# Reading an antibody interface on a sigma factor

The surface this antibody Fv covers is a patch of helices and connecting loops, with charged, polar and hydrophobic side chains. It belongs to the target, an ECF-subfamily RNA polymerase sigma-24 subunit from Bacillales. All structures and binding outcomes here are computed, and no experiment supports them.

Target: MGVCSFDKEAGTKRLETRYMLNTEEGVESLLKDVNKIRETAYTRGDMASIDLLVDLRHAIDKSGMTQKQRLAIELLYYKDLSVINVASIMNCDISTVSRHRKAGLKHITKIFTKWEYV

Starting binder: VH: EVQLVQSGAEVKKPGASVKVSCKASGYTFTYYDIHWVRQAPGQGLEWIGGIDPSFGDAKYRQKFQGRVTMTADTSTSTVYMELSSLRSEDTAVYYCARENLLIVEGGMVFTLDVWGQGTLVTVSS VL: DVQVTQSPSSLSASVGDRVTITCRSSQSLLKVDGANALSWYLHKPGKAPQLLIYEASNRASGVPDRFSGSGSGTDFTLTISSLQPEDFATYYCMQGLSPTITFGQGTKVEIK

Folding the sequences together gives this model.
Amino acid sequence: MGVCSFDKEAGTKRLETRYMLNTEEGVESLLKDVNKIRETAYTRGDMASIDLLVDLRHAIDKSGMTQKQRLAIELLYYKDLSVINVASIMNCDISTVSRHRKAGLKHITKIFTKWEYV
Amino acid sequence: EVQLVQSGAEVKKPGASVKVSCKASGYTFTYYDIHWVRQAPGQGLEWIGGIDPSFGDAKYRQKFQGRVTMTADTSTSTVYMELSSLRSEDTAVYYCARENLLIVEGGMVFTLDVWGQGTLVTVSS
Amino acid sequence: DVQVTQSPSSLSASVGDRVTITCRSSQSLLKVDGANALSWYLHKPGKAPQLLIYEASNRASGVPDRFSGSGSGTDFTLTISSLQPEDFATYYCMQGLSPTITFGQGTKVEIK
């Protein structure tokens, strides 16, 4: 088996281009893929994907999100629950879940922008 | 120490309005919803409504819809509840309370974990 | 709106007695995540209400072991295993299932 050279900077640049992390839409796209990326990254030792998942977790942890905004992000994307089930768990209507989600995405996007992603 | 400190007692005539304040300290004000609950003499606890201070959005019990307004001032960490068209039945002690989300095994629940000291509002002619 | 009804409205008991208060909901409080949206509060005259039990059975911080909660769905129980003089109070269940919050009518516990 030959020496496998993985270019971490090239892999990181490809992921940053795919997920335009200075936009809320890009951050949501990353969050929608988070479980898929996590499974693939650990199976294949993909260090660029692992670093991105760590950065995403840090961005969530360091953001100024309220407890409900963080909960909406966790339930919708990490637990992959339907908006109807999230609304039931959070004891609110669907439109309120959407507002918490959007505010949470905004906080994460601000952190990635501050870190100069894309 | 987490605290909610309310404004003082009020005496009002029927048809007037009252505005009660609730000042939060010891935590990040915008992270937690604030609810208002009252107790009339000889009665139980009655939920009035709640406000999300990060959005300024409020939800009210239907009984109070159209008579109650809740607002938040993030610069002073203070929530206000205004009740209009007062009647003698509105005589009560009014409490503000902080909503907390608790993660339990298998789920998540809401509590009212910190309460203000209460504000007596008396409506008499 | 979800209604909750307590029983009894009042009771008299002696220090050391076992006291049981029930709360029945008009619809199930069991959420899709498996948690019951039911809590219990203690309220003494001239003082703010105090959280005792959350998620039907979990004691809040600083609440003595003699307080316990049980039940799921529509039927819930608060038990005081050995009543103490400081337990003279009115007890309320609270549902948090819908966008609105509802308290039971209260149960006044009087020491004989």

Numbering is sequential along each chain. Binder residues are marked VH or VL, and unmarked residues are the target's. Each candidate modifies the running best, initially the starting binder, and is compared with it.

## Candidate 1

VL Lys31 hydrogen-bonds to the Ile89 backbone, and the VL Ser98 backbone to Asn91. Does changing VL lysine 31 to methionine and VL serine 98 to tyrosine enhance binding?

Prediction: No, it greatly reduces binding. The complex cannot be modelled reliably. Methionine's inability to donate lysine's hydrogen bond may contribute.

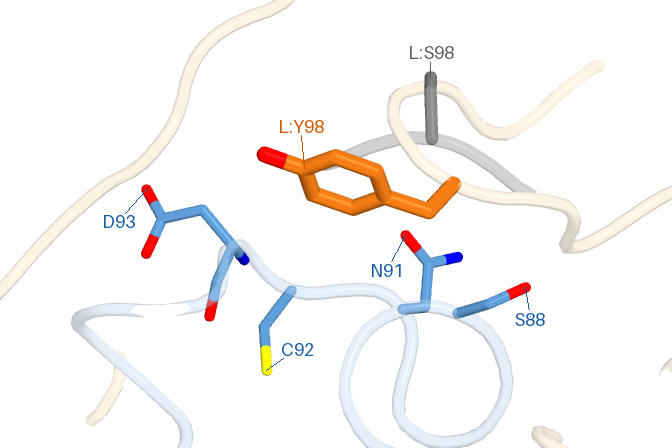
VL serine 98 (gray) to tyrosine (orange), with target Ser88, Asn91, Cys92 and Asp93 in blue. The close-ups each come from a single predicted structure, whose polar contacts are dashed; the text follows the consensus of the predictions, so the two can differ.

## Candidate 2

VH Asn100 grazes Gln67, while VH Phe110 has no consistent partner. Do VH asparagine 100 to leucine and VH phenylalanine 110 to isoleucine improve complementarity?

Prediction: No, binding worsens sharply. The binder's placement is too uncertain for contacts to explain why.

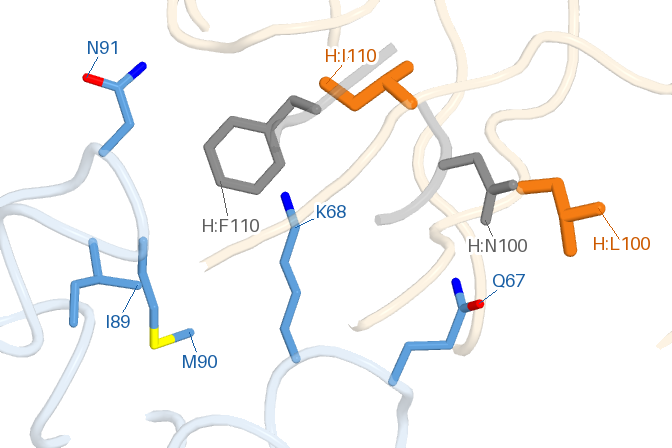
VH asparagine 100 to leucine and VH phenylalanine 110 to isoleucine, near Gln67, Lys68 and Met90.

## Candidate 3

VH Lys59 lacks a regular contact, while VH Met108 rests against Leu71 and Ile89. Imagine changing only VH lysine 59 to arginine and VH methionine 108 to leucine. How would affinity compare?

Prediction: Lower than the running best. No dependable structure emerges, though the shorter leucine may fit this hydrophobic patch less well.

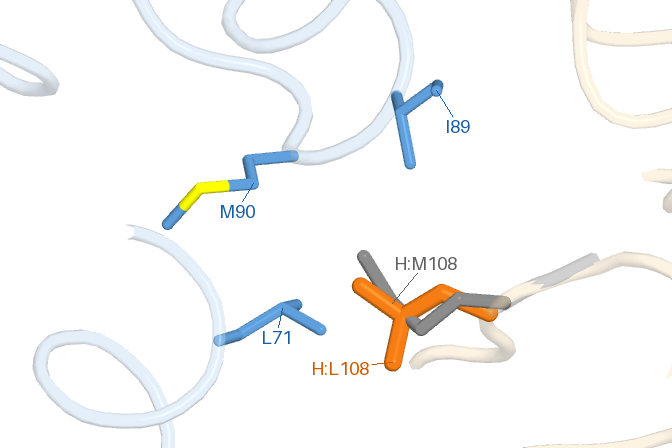
VH methionine 108 to leucine, beside Leu71, Ile89 and Met90.

## Candidate 4

VL Gly96 and VL Leu97 both make backbone hydrogen bonds to Asn91. With VL glycine 96 to glutamine and VL leucine 97 to tyrosine, would the complex be more or less stable?

Prediction: More stable, so both substitutions carry forward. VL Gln96 keeps its bond, while VL Tyr97 only brushes Asn91. VH Phe110 replaces VH Leu101 against Lys68, suggesting an indirect benefit from how the loops settle.

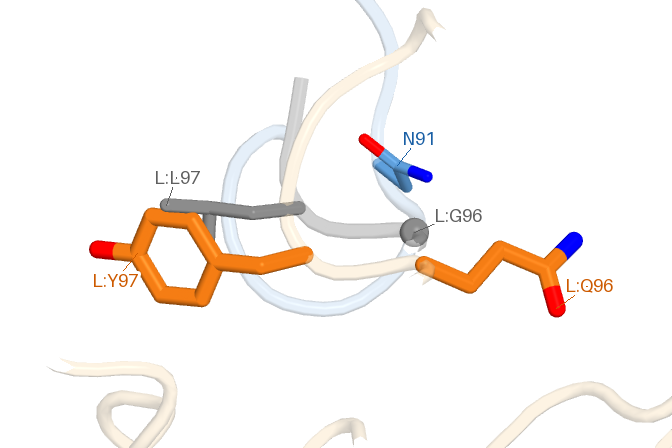
VL glycine 96 to glutamine and VL leucine 97 to tyrosine, beside Asn91.

## Candidate 5

VL Asp33 lies against Ile89, and VL Tyr97 skims Asn91. Do VL aspartate 33 to serine and VL tyrosine 97 to glutamine disrupt association?

Prediction: Yes, severely. The new contacts are uncertain, but the smaller serine may cover Ile89 poorly.

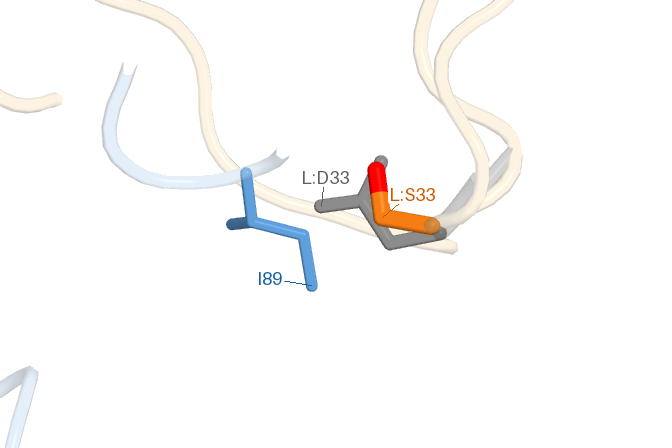
VL aspartate 33 to serine, next to Ile89.

## Candidate 6

VL Lys31 bonds to the backbone of Ile89, a residue VL Val32 also contacts. Do VL lysine 31 to threonine and VL valine 32 to isoleucine weaken or strengthen binding?

Prediction: They weaken it greatly. No trustworthy arrangement results. Threonine may be too short to reach lysine's partner.

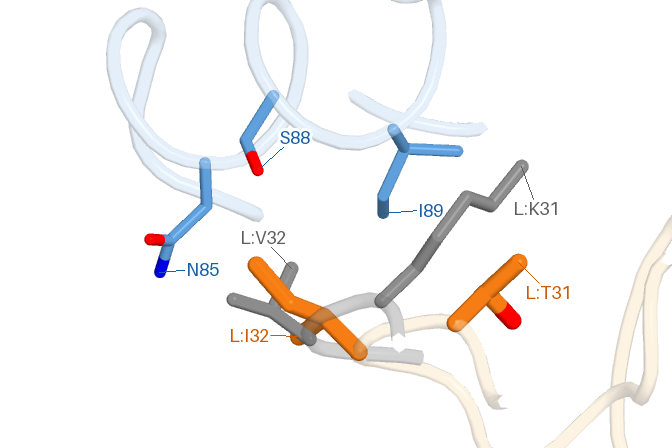
VL lysine 31 to threonine and VL valine 32 to isoleucine, near Asn85, Ser88 and Ile89.

## Candidate 7

VH Tyr31 covers Gly64 and Thr66 and bonds backbone to backbone with Gln67. VH Phe110 sits against Lys68 and Met90. Do VH tyrosine 31 to leucine and VH phenylalanine 110 to glutamine enhance binding?

Prediction: No, they reduce it. VH Leu31 keeps the bond and contacts Met65 and Thr66, but VH Gln110 scarcely reaches its neighbours. Losing either aromatic ring could be responsible.

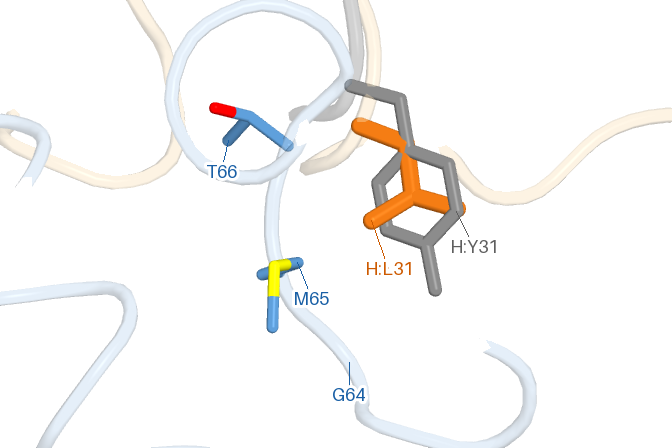
VH tyrosine 31 to leucine, beside Gly64, Met65 and Thr66.

## Candidate 8

VH Phe55 leans on Arg99, His100 and Ala103. Does VH phenylalanine 55 to aspartate improve complementarity?

Prediction: Yes, binding improves, and this becomes the running best. VH Asp55 and VH Asp52 both gain salt bridges to Arg99. Charge pairing apparently outweighs the lost ring, the lost VL Ser98 bond to Asn91, and the approach of positive VH Lys59 to Arg99.

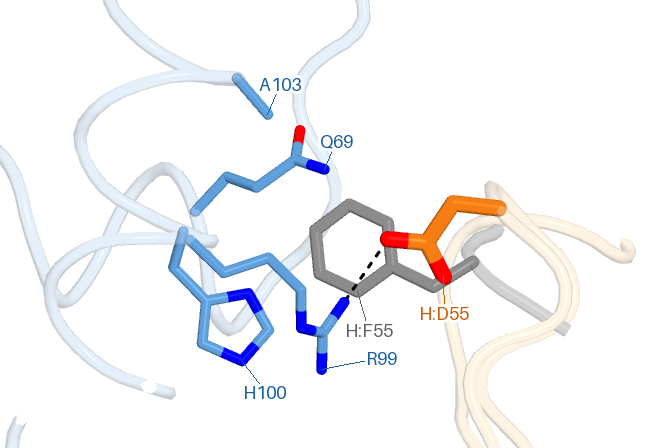
VH phenylalanine 55 to aspartate, near Arg99, His100 and Ala103.

## Candidate 9

VH Tyr31 spans Gly64, Met65 and Thr66, and the VL Gln96 backbone bonds to Asn91. Picture a version with VH tyrosine 31 to serine and VL glutamine 96 to arginine. How would its affinity compare?

Prediction: Lower than the running best. VH Ser31 makes only glancing contacts. VL Arg96 adds a bond to Asn91 but brings positive charge near Lys68. Lost packing, repulsion or both may be the cause.

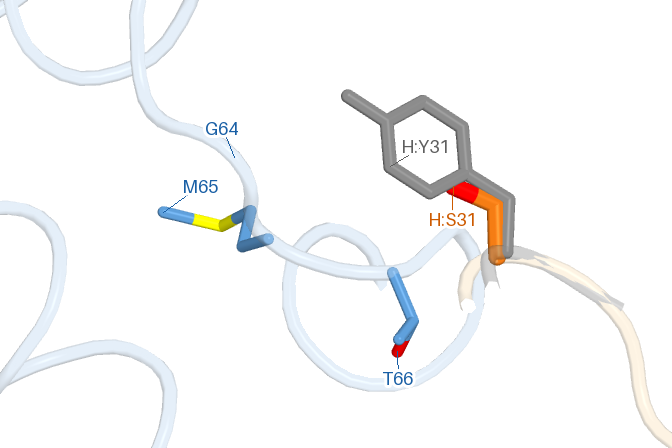
VH tyrosine 31 to serine, beside Gly64, Met65 and Thr66.

## Candidate 10

VH Tyr31 covers that same loop, while VH Ser54 grazes Thr66 and Gln69. If VH tyrosine 31 to phenylalanine and VH serine 54 to aspartate went in, would the complex be more or less stable?

Prediction: About equally stable, so neither is kept. VH Phe31 retains Gly64, Met65 and the Gln67 bond. VH Asp54 takes over Thr66 and hydrogen-bonds to Gln69. Gains and losses may cancel.

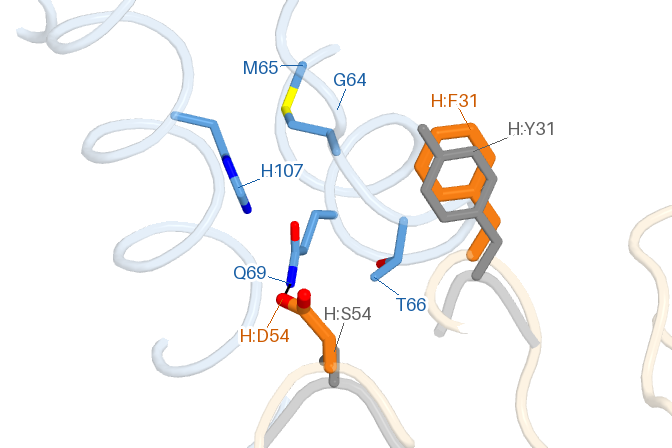
VH tyrosine 31 to phenylalanine and VH serine 54 to aspartate, near Gly64, Met65, Thr66 and Gln69.

## Candidate 11

VH Leu101 contacts Leu71 and makes a backbone bond to Gln67, while VH Phe110 meets Lys68 and Met90. Do VH leucine 101 to isoleucine and VH phenylalanine 110 to valine disrupt association?

Prediction: Yes, association suffers. VH Ile101 shifts onto Gln67 and Lys68, and VH Val110 merely brushes Asn91. Backbone bonds to Gln67 disappear, suggesting that hydrophobic character cannot make up for altered shape.

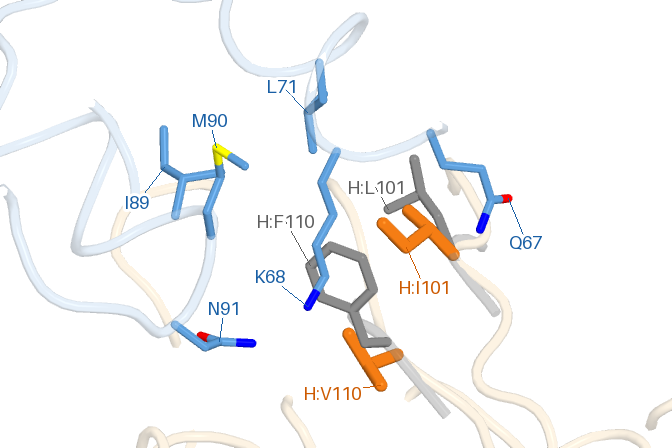
VH leucine 101 to isoleucine and VH phenylalanine 110 to valine, near Gln67, Lys68, Leu71 and Met90.

## Candidate 12

VH Asp52 forms a salt bridge with Arg99, and VH Phe110 covers Lys68 and Met90. Do VH aspartate 52 to tyrosine and VH phenylalanine 110 to glutamine weaken or strengthen binding?

Prediction: They weaken it. VH Tyr52 hydrogen-bonds to Thr66, and VH Gln110 to the Met90 backbone. These bonds probably fail to repay the lost salt bridge and the Gln67 contacts lost by VH Tyr31 and VH Tyr32.

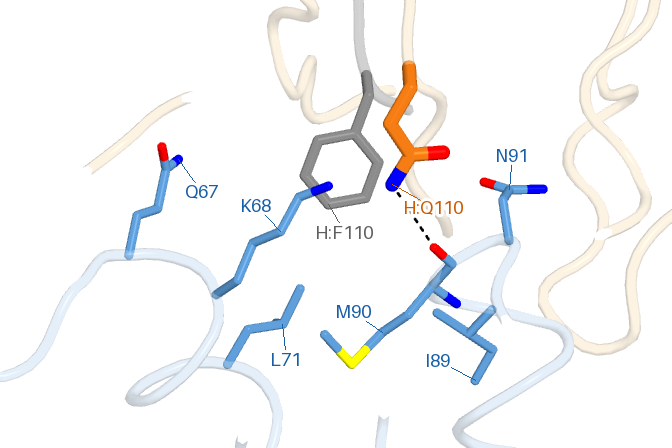
VH phenylalanine 110 to glutamine, near Lys68, Met90 and Asn91.

## Candidate 13

VH Asp52 pairs with Arg99, while VL Tyr97 lightly contacts Asn91. Does a variant with VH aspartate 52 to tryptophan and VL tyrosine 97 to histidine enhance binding?

Prediction: No, binding falls steeply. VH Trp52 lies against Thr66, Lys68 and His100, and VL His97 skims Ser88 and Asn91. VH Leu101 leaves Leu71. Again, a bulky ring seems a poor exchange for this salt bridge.

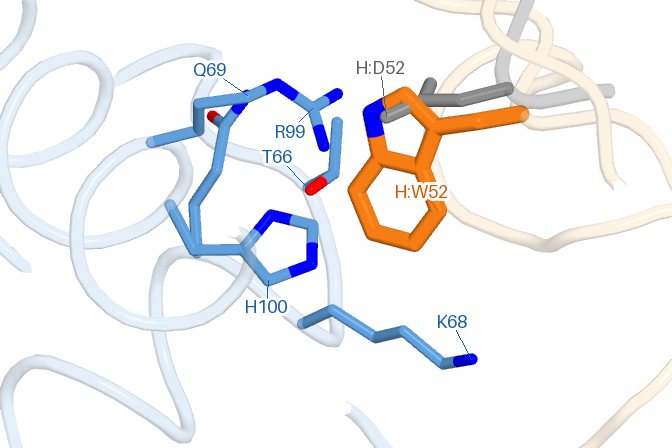
VH aspartate 52 to tryptophan, near Thr66, Lys68, Arg99 and His100.

## Candidate 14

VH Ser54 brushes Thr66 and Gln69, while VL Val32 nestles against Asn85, Ser88 and Ile89. Do VH serine 54 to threonine and VL valine 32 to threonine improve complementarity?

Prediction: No, binding is much worse. VH Thr54 stays peripheral, VL Thr32 loosens its contacts, and VL Pro99 loses Cys92. Trading a methyl for a hydroxyl may be costly beside nonpolar Ile89.

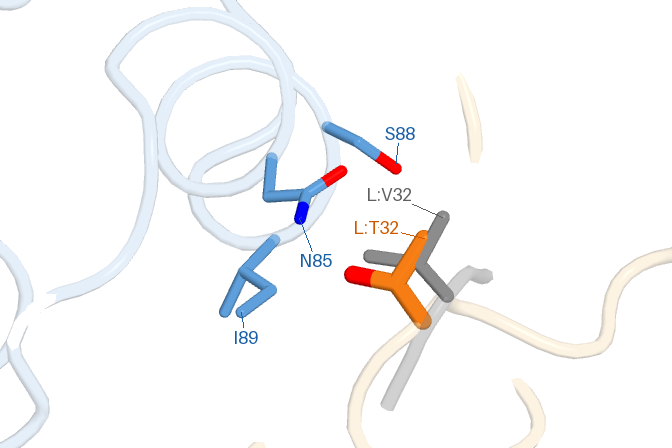
VL valine 32 to threonine, beside Asn85, Ser88 and Ile89.

## Candidate 15

VH Glu99 makes a salt bridge to Lys68 and a backbone bond to Gln67. VL Val32 meets Asn85, Ser88 and Ile89. Imagine VH glutamate 99 to aspartate with VL valine 32 to isoleucine. How would affinity compare?

Prediction: Far lower than the running best. VH Asp99 loses both interactions, and VL Ile32 loses Ser88. Aspartate preserves the charge but is probably too short to reach Lys68.

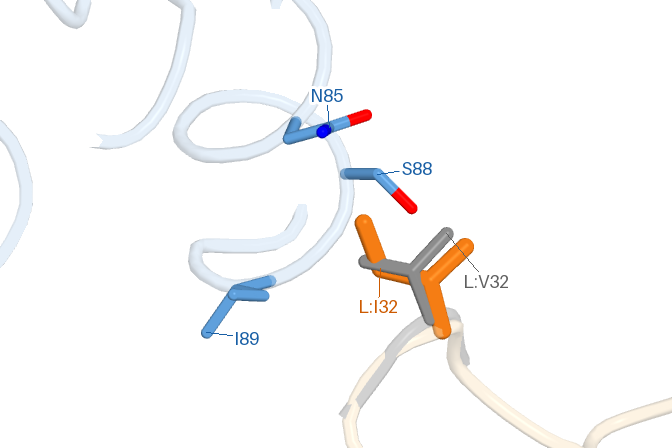
VL valine 32 to isoleucine, beside Asn85, Ser88 and Ile89.

## Candidate 16

VH Asp57 forms a salt bridge with Arg99, and VH Met108 contacts Leu71 and Ile89. With VH aspartate 57 to tyrosine and VH methionine 108 to tyrosine, would the complex be more or less stable?

Prediction: More stable, and both are kept. VH Tyr57 rests on Arg99, which retains other acidic partners and no longer sits close to VH Lys59. VH Tyr108 adds Leu75 to the old contacts. Broader hydrophobic coverage, less repulsion or both may help.

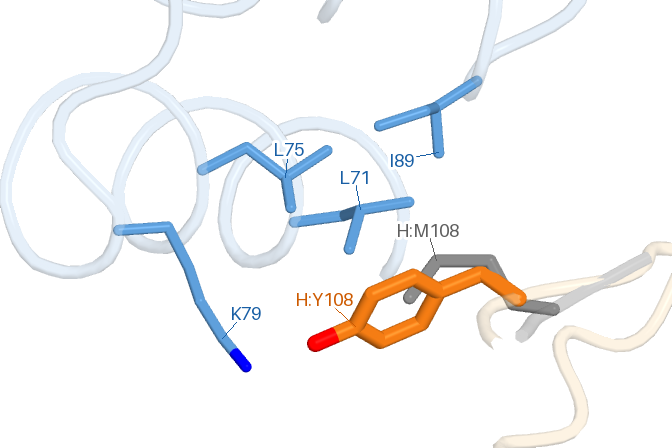
VH methionine 108 to tyrosine, near Leu71, Leu75, Lys79 and Ile89.

## What the predictions favor

Candidate 16 is the best overall, with far better predicted binding than the start. It carries VH Asp55, VH Tyr57, VH Tyr108, VL Gln96 and VL Tyr97.

Final binder: VH: EVQLVQSGAEVKKPGASVKVSCKASGYTFTYYDIHWVRQAPGQGLEWIGGIDPSDGYAKYRQKFQGRVTMTADTSTSTVYMELSSLRSEDTAVYYCARENLLIVEGGYVFTLDVWGQGTLVTVSS VL: DVQVTQSPSSLSASVGDRVTITCRSSQSLLKVDGANALSWYLHKPGKAPQLLIYEASNRASGVPDRFSGSGSGTDFTLTISSLQPEDFATYYCMQQYSPTITFGQGTKVEIK

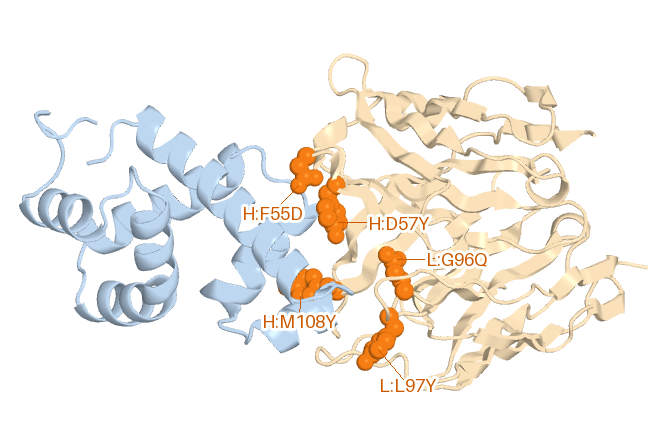
The final complex, with the target pale blue, the binder pale orange and side chains that differ from the start as orange spheres.

The predictions favor acids facing the target's positive charges: VH Asp52 and VH Asp55 at Arg99, flanked by VH Tyr57, and VH Asp33 and the longer VH Glu99 at Lys68. Only VH Asp55 is tested alone, so preferences at other positions are less certain.

They also favor aromatic rings at VH 31 over the Gly64 loop, VH 108 over Leu71, Leu75 and Ile89, and VH 110 against Lys68 and Met90. Backbone hydrogen bonds hold Gln67 through VH Tyr31, VH Glu99 and VH Leu101, and Asn91 through VL Gln96. Around Ile89, they favor a long hydrogen-bond donor in VL Lys31, compact nonpolar VL Val32, and VL Asp33.

They argue against bulky rings at VH 52, smaller side chains at VH 110, positive charge near Lys68, and even conservative substitutions at VH 99 or VL 32.